# A nanobody against the BetI regulator

## The starting interface

The starting design is a nanobody of 113 residues, set against the transcriptional regulator BetI from a Paracoccaceae bacterium. All structures and outcomes here are computed predictions, not measurements.

Target: MFETMRHLLRILRATHKQYLEFAFHPKDRLLAIFDAHFDPKFFTPQHCSFWVQFWSVAPYSAHLERLHRINQSRVKSHFHAELAPLVPAPFCETMRRILQSYLDGVWLSVAQSDREMDPQHARQEARVLIELVLSKEFGGSI

Starting design: DVQLQASGGGSVQAGGSLRLSCVASQNISSIYHMGWYRQVPGSQRERVALIFGDTTKYAGSVEGRFTISRDNAKNSIYLQMNNLKPEDSAVYYCRALEGDDYWGQGTQVTVSS

Modelled complex:
Amino acid sequence: MFETMRHLLRILRATHKQYLEFAFHPKDRLLAIFDAHFDPKFFTPQHCSFWVQFWSVAPYSAHLERLHRINQSRVKSHFHAELAPLVPAPFCETMRRILQSYLDGVWLSVAQSDREMDPQHARQEARVLIELVLSKEFGGSI
Amino acid sequence: DVQLQASGGGSVQAGGSLRLSCVASQNISSIYHMGWYRQVPGSQRERVALIFGDTTKYAGSVEGRFTISRDNAKNSIYLQMNNLKPEDSAVYYCRALEGDDYWGQGTQVTVSS
């Protein structure tokens, strides 16, 4: 499991860099995080099920726990970097938690599916969620 | 495995128009990220026009002059280039990203003063 997870994390990082090359604006850079996770290399029941197993066992293995912590820190840093120009500083961590929870929840849903899910639908949902998170009313009303 | 074939480049006077075509070897309806890039020798390849599903985005230097479009029935994307300027001279590459990263071979655009 450890070496497989390290390999998958390298591929995910490389895939994210590829999607950043499609970004013109800060919002597009934020979307690139979702696009990498919804890429056909990752967006399958087999792959997402393996990640769910990793999440369940990582707290009980020193090697896997360390790898999980490194990955969590990396993903958090990516979200913060892309949210920083888009939302007021006091809301950045809250918006990051909302977006990352959605991302993890989508992979959990794929892991539970007997069928491959359409990544284009997931991308469209991510766009809607990002628009809601970036809404001026959200910053003004709360 | 997707193969992309770019065509439609050529030489044109400033103020002229060209239409680039990129034909894919397979159905592109499942490919979400497609676009056009350009490169001048000695420079980095730059984004020109991108299409994601029904959304289009343009570099500021071409907005209002260039139009990207997609025809899933013909497995093709297009770049309509109007009011061409000498600074638009470059090799234009089409790209598709879905699982793997696919690039066309490029087509030369030369705009004379």

Numbering is sequential along each chain, not by an antibody scheme.

The binder's H33, R47, L50, R95 and L97 gather around target F22, while R47, L50, K57 and A59 lie against target F24. Binder H33 hydrogen-bonds to target D35, and binder Y37 and R47 to the target's backbone. Salt bridges join binder R95 to target E21 and binder E98 to target R123. CDR1 also reaches the target helix bearing Q120 and R127.

Each round makes substitutions in the binder and is compared with the best design so far.

## The loops around the target's aromatic residues

Round 1. How does H33→Y/F52→L rate: a better, worse or equivalent predicted binder?

Prediction: Much worse. Binder H33 sits among target Y19, F22, D35 and R123, while F52 only grazes target F22 and R127. The variant has no reliable modelled placement, so the loss cannot be traced to either substitution.

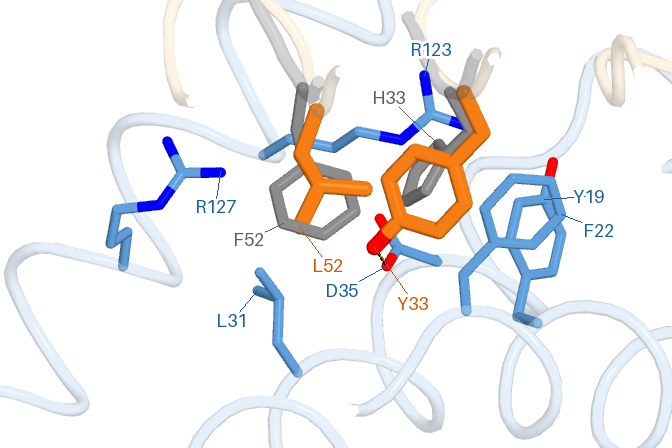
H33→Y/F52→L near target Y19, F22, D35 and R127, with old side chains gray, new ones orange and target residues blue. Each close-up shows one of several predicted models, with close polar atoms joined by dashes; a bond that most other predictions lack is treated as absent in the text.

Round 2. Would L97→K/G99→S be expected to outcompete the best design so far?

Prediction: No, it would plausibly lose. In CDR3, K97 keeps leucine's packing against target Q18, Y19 and F22, adding a hydrogen bond to Q18 and a salt bridge to D39. However, it approaches the target's positive K41, and S99 lacks glycine's backbone bond to that residue. Repulsion and the lost bond may outweigh the gains.

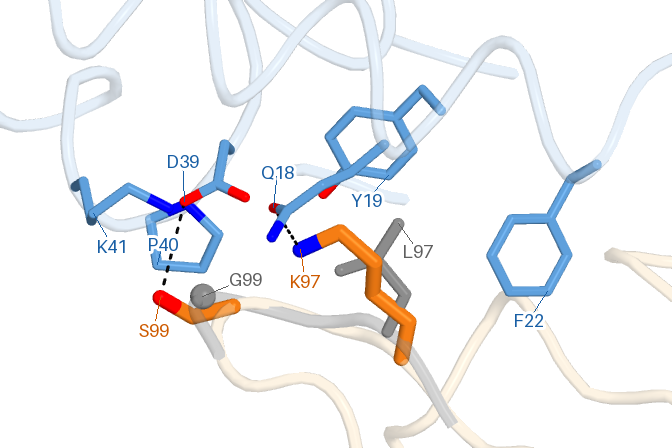
L97→K/G99→S beside target Q18, Y19, F22, D39 and K41.

Round 3. Is K57→W/A59→K predicted to strengthen or weaken binding?

Prediction: It should weaken it. W57 still rests on target F24, but K59 loses alanine's contact there. Framework residues Y37 and R47 also lose their hydrogen bonds to the backbone of target E21 and A23, suggesting that the bulkier pair unsettles this edge.

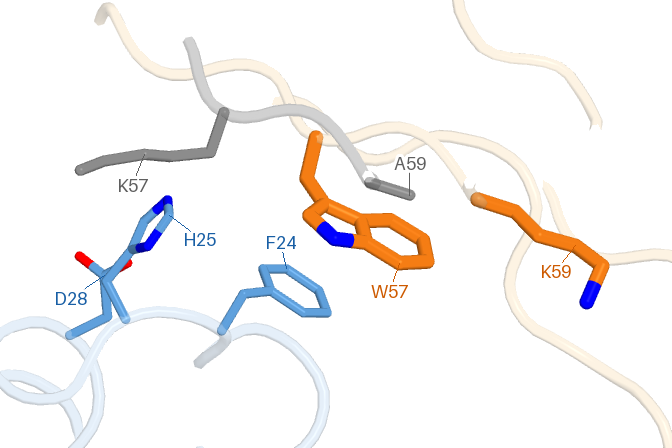
K57→W/A59→K beside target F24, H25 and D28.

Round 4. Does the modelled binder bind better with Y32→P/E98→L?

Prediction: No, far worse. Binder Y32 lies against target Q120 and R123 and hydrogen-bonds to R127, while E98 pairs with R123. The variant cannot be placed with confidence. Proline may distort CDR1, and leucine cannot form the salt bridge, but their effects are not separated.

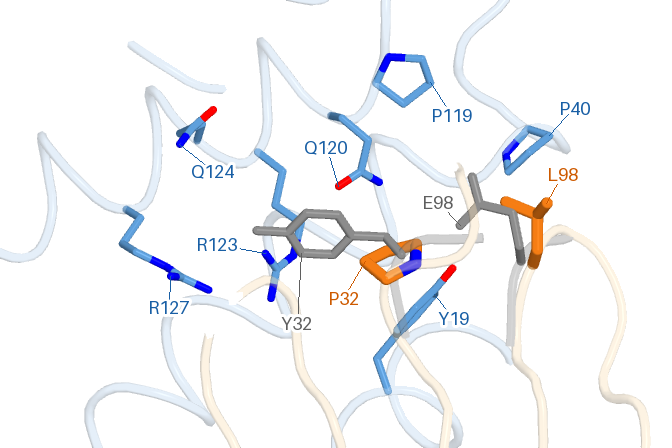
Y32→P/E98→L near target P40, Q120, R123 and R127.

Round 5. Is H33→R/G53→D a better, worse or equivalent predicted binder?

Prediction: Worse. R33 turns histidine's hydrogen bond with target D35 into a salt bridge, and D53 pairs with target R127, where glycine had no stable contact. Yet R33 also nears the positive R127, and binder S29 loses its backbone bond to target Q120. These costs may offset the new pairs. The starting design remains the best so far.

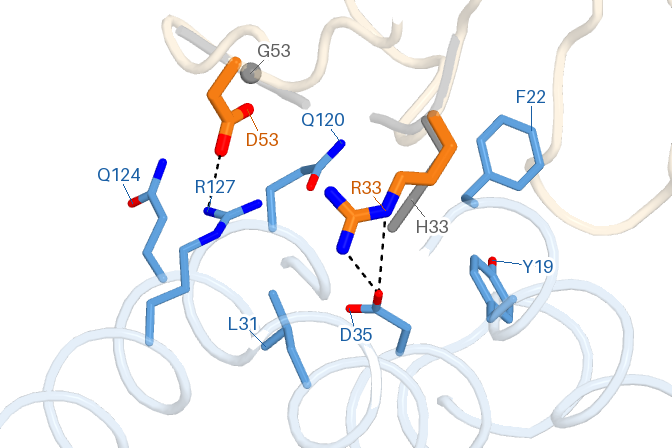
H33→R/G53→D near target Y19, F22, D35 and R127.

## CDR2 and the rim around target F22

Round 6. Should L50→V/F52→N outcompete the best design so far?

Prediction: Yes, plausibly. The smaller V50 still packs against target F22 and F24, and N52 replaces a glancing aromatic contact with a hydrogen bond to the backbone of target F22. Binder R47 gains a bond to the backbone of target L20, though E98 loses its salt bridge. Smaller side chains may let this face settle closer. Both substitutions are carried forward.

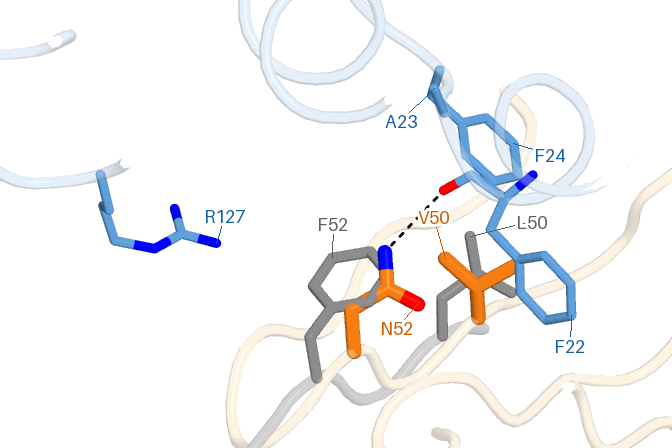
L50→V/F52→N beside target F22, A23 and F24.

Round 7. Is V50→L/N52→T expected to strengthen or weaken binding?

Prediction: Weaken it. Leucine touches the same target rings as valine, but T52 loses the bond to the backbone of target F22, perhaps because threonine is too short. Binder H33 also gives up its bond to target D35, which binder Y32 takes over.

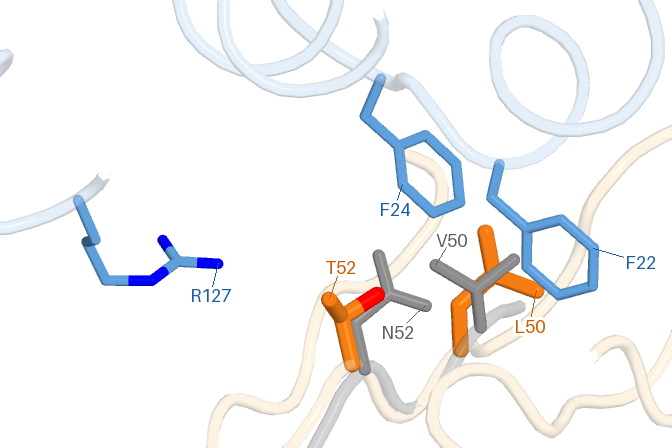
V50→L/N52→T near target F22, F24 and R127.

Round 8. Does V50→F/G99→Y improve predicted binding?

Prediction: No, it is much worse. No dependable complex emerges. Binder V50 fits against target F22 and F24, and the backbone of G99 bonds to target K41. A large ring could crowd either spot.

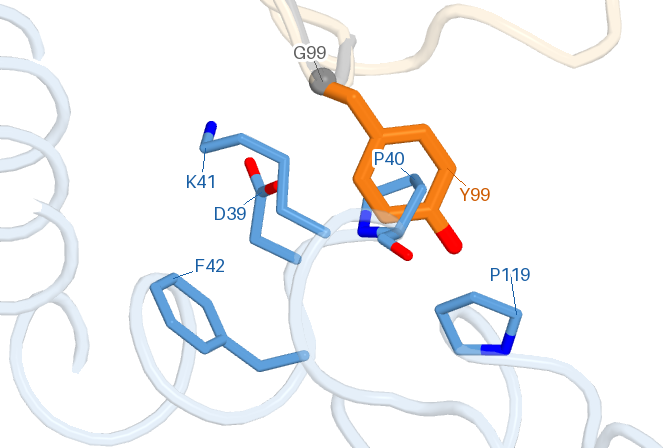
G99→Y, overlaid on the earlier pose, near target D39, P40, K41 and F42.

## CDR1 and its CDR2 neighbours

Round 9. Judge Y32→T/M34→E: is predicted binding better, worse or equivalent?

Prediction: Worse. T32 keeps contact with target Q120 but loses tyrosine's packing on R123 and hydrogen bond to R127. E34, like methionine, only brushes target F22. Position 34 usually faces a nanobody's core, so a charge there may also be costly.

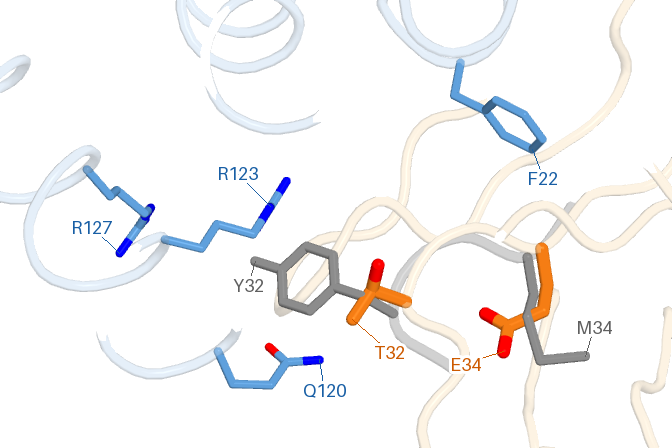
Y32→T/M34→E near target F22, Q120, R123 and R127.

Round 10. Would Y32→W/V50→I be expected to beat the best design so far?

Prediction: Plausibly not, as they look evenly matched. W32 spreads over target Q120, R123, Q124 and R127 but lacks tyrosine's hydrogen bond. I50 keeps valine's packing partners. Binder N52, D54 and T55 gain polar contacts with target R127, yet the broader interface brings no advantage, and neither substitution is kept.

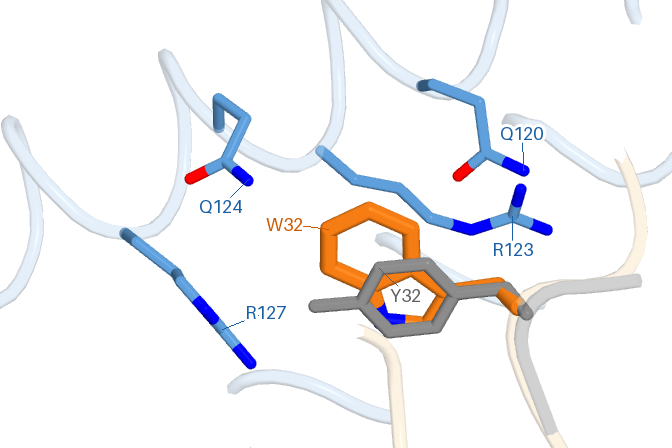
Y32→W beside target Q120, R123, Q124 and R127.

Round 11. Does G35→W/V50→L strengthen or weaken predicted binding?

Prediction: It weakens it greatly. Binder G35 lies at the edge of target F22, which V50 also contacts, and the variant finds no convincing placement. Leucine at 50 allows a complex in earlier designs, so tryptophan filling the space F22 needs is the likelier cause.

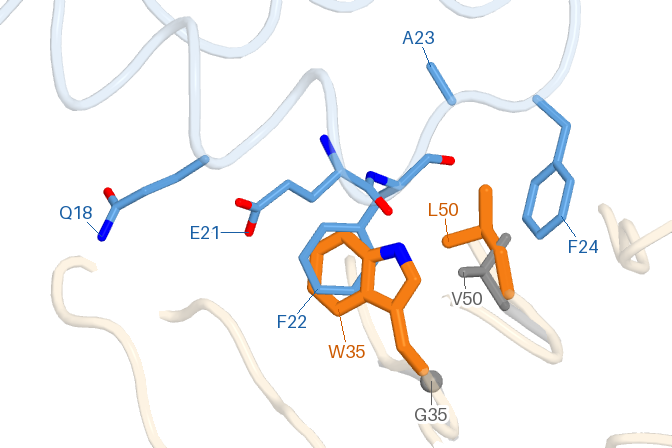
G35→W/V50→L, overlaid on the earlier pose, near target E21, F22 and F24.

Round 12. Is the binder expected to bind better with H33→R/N52→Y?

Prediction: No, about the same. R33 keeps packing on target Y19 and F22 and forms a salt bridge with D35, this time without nearing R127. Y52 trades the backbone bond at target F22 for a hydrogen bond to D28. Gains and losses seem to balance, and the pair is not kept.

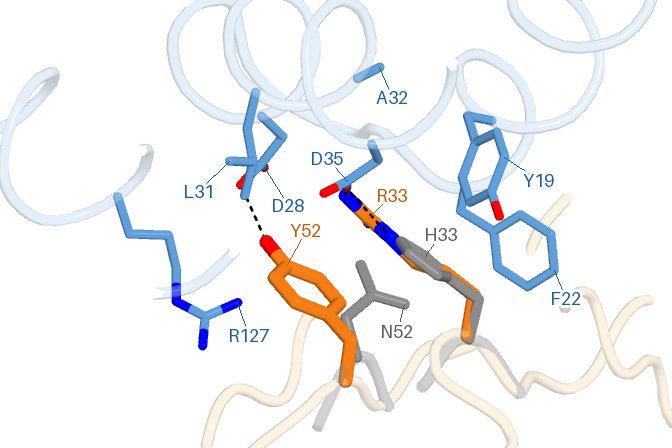
H33→R/N52→Y near target Y19, F22, D28 and D35.

Round 13. Is S30→G/Y32→H better, worse or equivalent as a predicted binder?

Prediction: Better. G30 loses serine's backbone bond to target Q120, and H32 keeps packing on Q120 and R123 without bonding to R127. Meanwhile, binder E98 regains its salt bridge to target R123 and its contact with P40. A more flexible, compact CDR1 may allow this, though neither substitution can be credited alone. Both join V50 and N52.

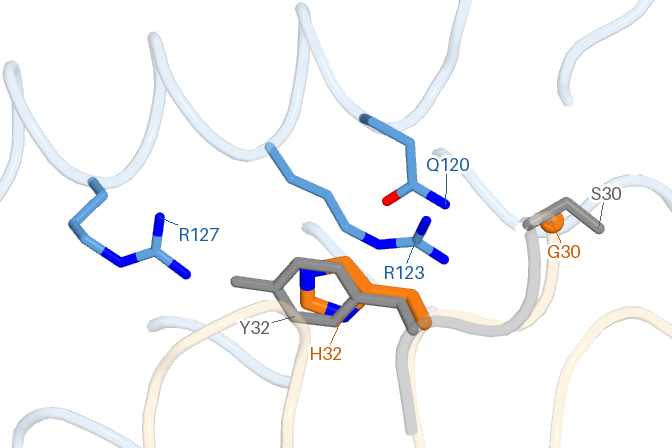
S30→G/Y32→H beside target Q120, R123 and R127.

## The target's charged side chains

Round 14. Might G35→E/R95→S outcompete the best design so far?

Prediction: No, it would plausibly lose by a wide margin. Binder R95 packs against target E21 and F22 and forms a salt bridge with E21. The variant has no trustworthy pose. Serine removes that charge pair, while glutamate adds bulk near target F22 and a negative charge that may repel E21.

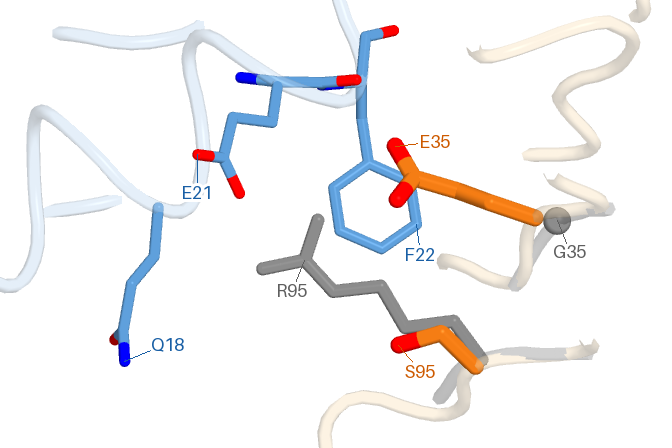
G35→E/R95→S, overlaid on the earlier pose, near target Q18, E21 and F22.

Round 15. Should H33→Y/N52→K strengthen or weaken modelled binding?

Prediction: It should weaken it. Y33 preserves histidine's contacts, including the hydrogen bond to target D35. K52 gains a salt bridge to target D28 but drops the bond to F22's backbone, and binder R47 loses its bond to target L20. An exposed salt bridge may be poor compensation, though tyrosine's bulk could also matter.

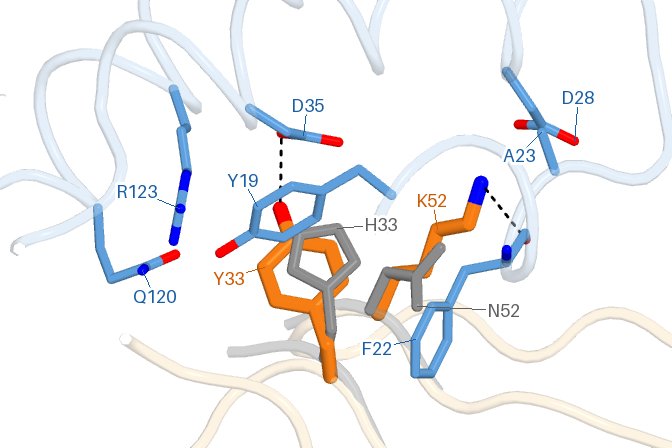
H33→Y/N52→K near target Y19, F22, D28 and D35.

Round 16. Does the modelled binder do better with M34→T/T55→Y?

Prediction: Yes, better. Y55 packs against target R127, which threonine only skimmed, and aromatic rings suit arginine's flat, charged end. T34 remains marginal to target F22. Binder R47 gains packing on F22 but loses its bond to target L20, and binder H32 leaves target R123. The new ring contact is a plausible cause, although T34 could help by reshaping CDR1. Both are kept.

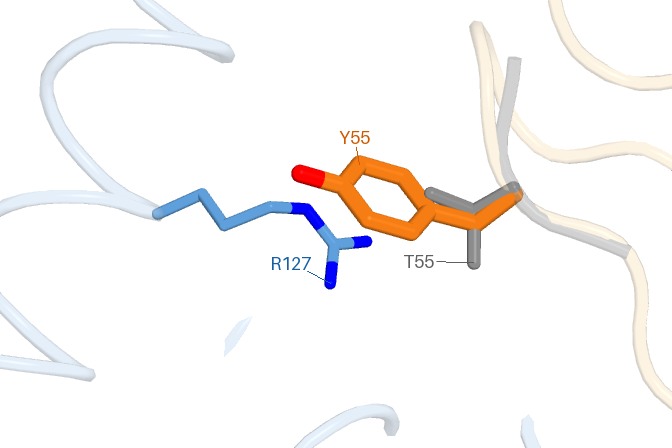
T55→Y beside target R127.

## What this target wants

The best design overall carries S30→G/Y32→H/M34→T/L50→V/F52→N/T55→Y. It is predicted to bind far better than the start, with a confidently modelled interface.

Final design: DVQLQASGGGSVQAGGSLRLSCVASQNISGIHHTGWYRQVPGSQRERVAVINGDYTKYAGSVEGRFTISRDNAKNSIYLQMNNLKPEDSAVYYCRALEGDDYWGQGTQVTVSS

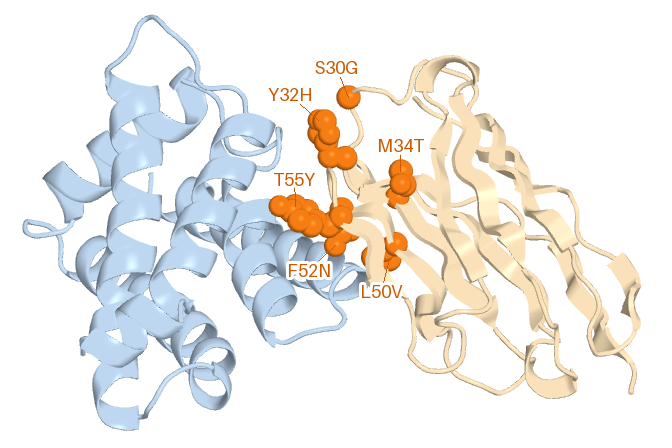
The whole final complex, with the target pale blue, the binder pale orange and side chains that differ from the start as orange spheres.

The predictions favor enclosing target F22 with binder H33, R47, V50, R95 and L97, while R47, V50 and K57 cover target F24. Position 50 suits a compact hydrophobic side chain, and 97 an uncharged, greasy one. Binder Y37, R47 and N52 supply hydrogen bonds to the target's backbone.

Around that core, they favor binder H33 bonding to target D35, positive R95 facing target E21, negative E98 facing target R123, and an aromatic residue at 55 against target R127. In CDR1, G30 with H32 and an uncharged residue at 34 fare well. Because substitutions come in pairs, these individual preferences remain inferences.

The predictions argue against replacing the glycines at binder positions 35 and 99, placing proline at 32, or putting bulky residues at 57 and 59 together. They also discourage adding a salt bridge at the price of a nearby like charge or a lost backbone hydrogen bond.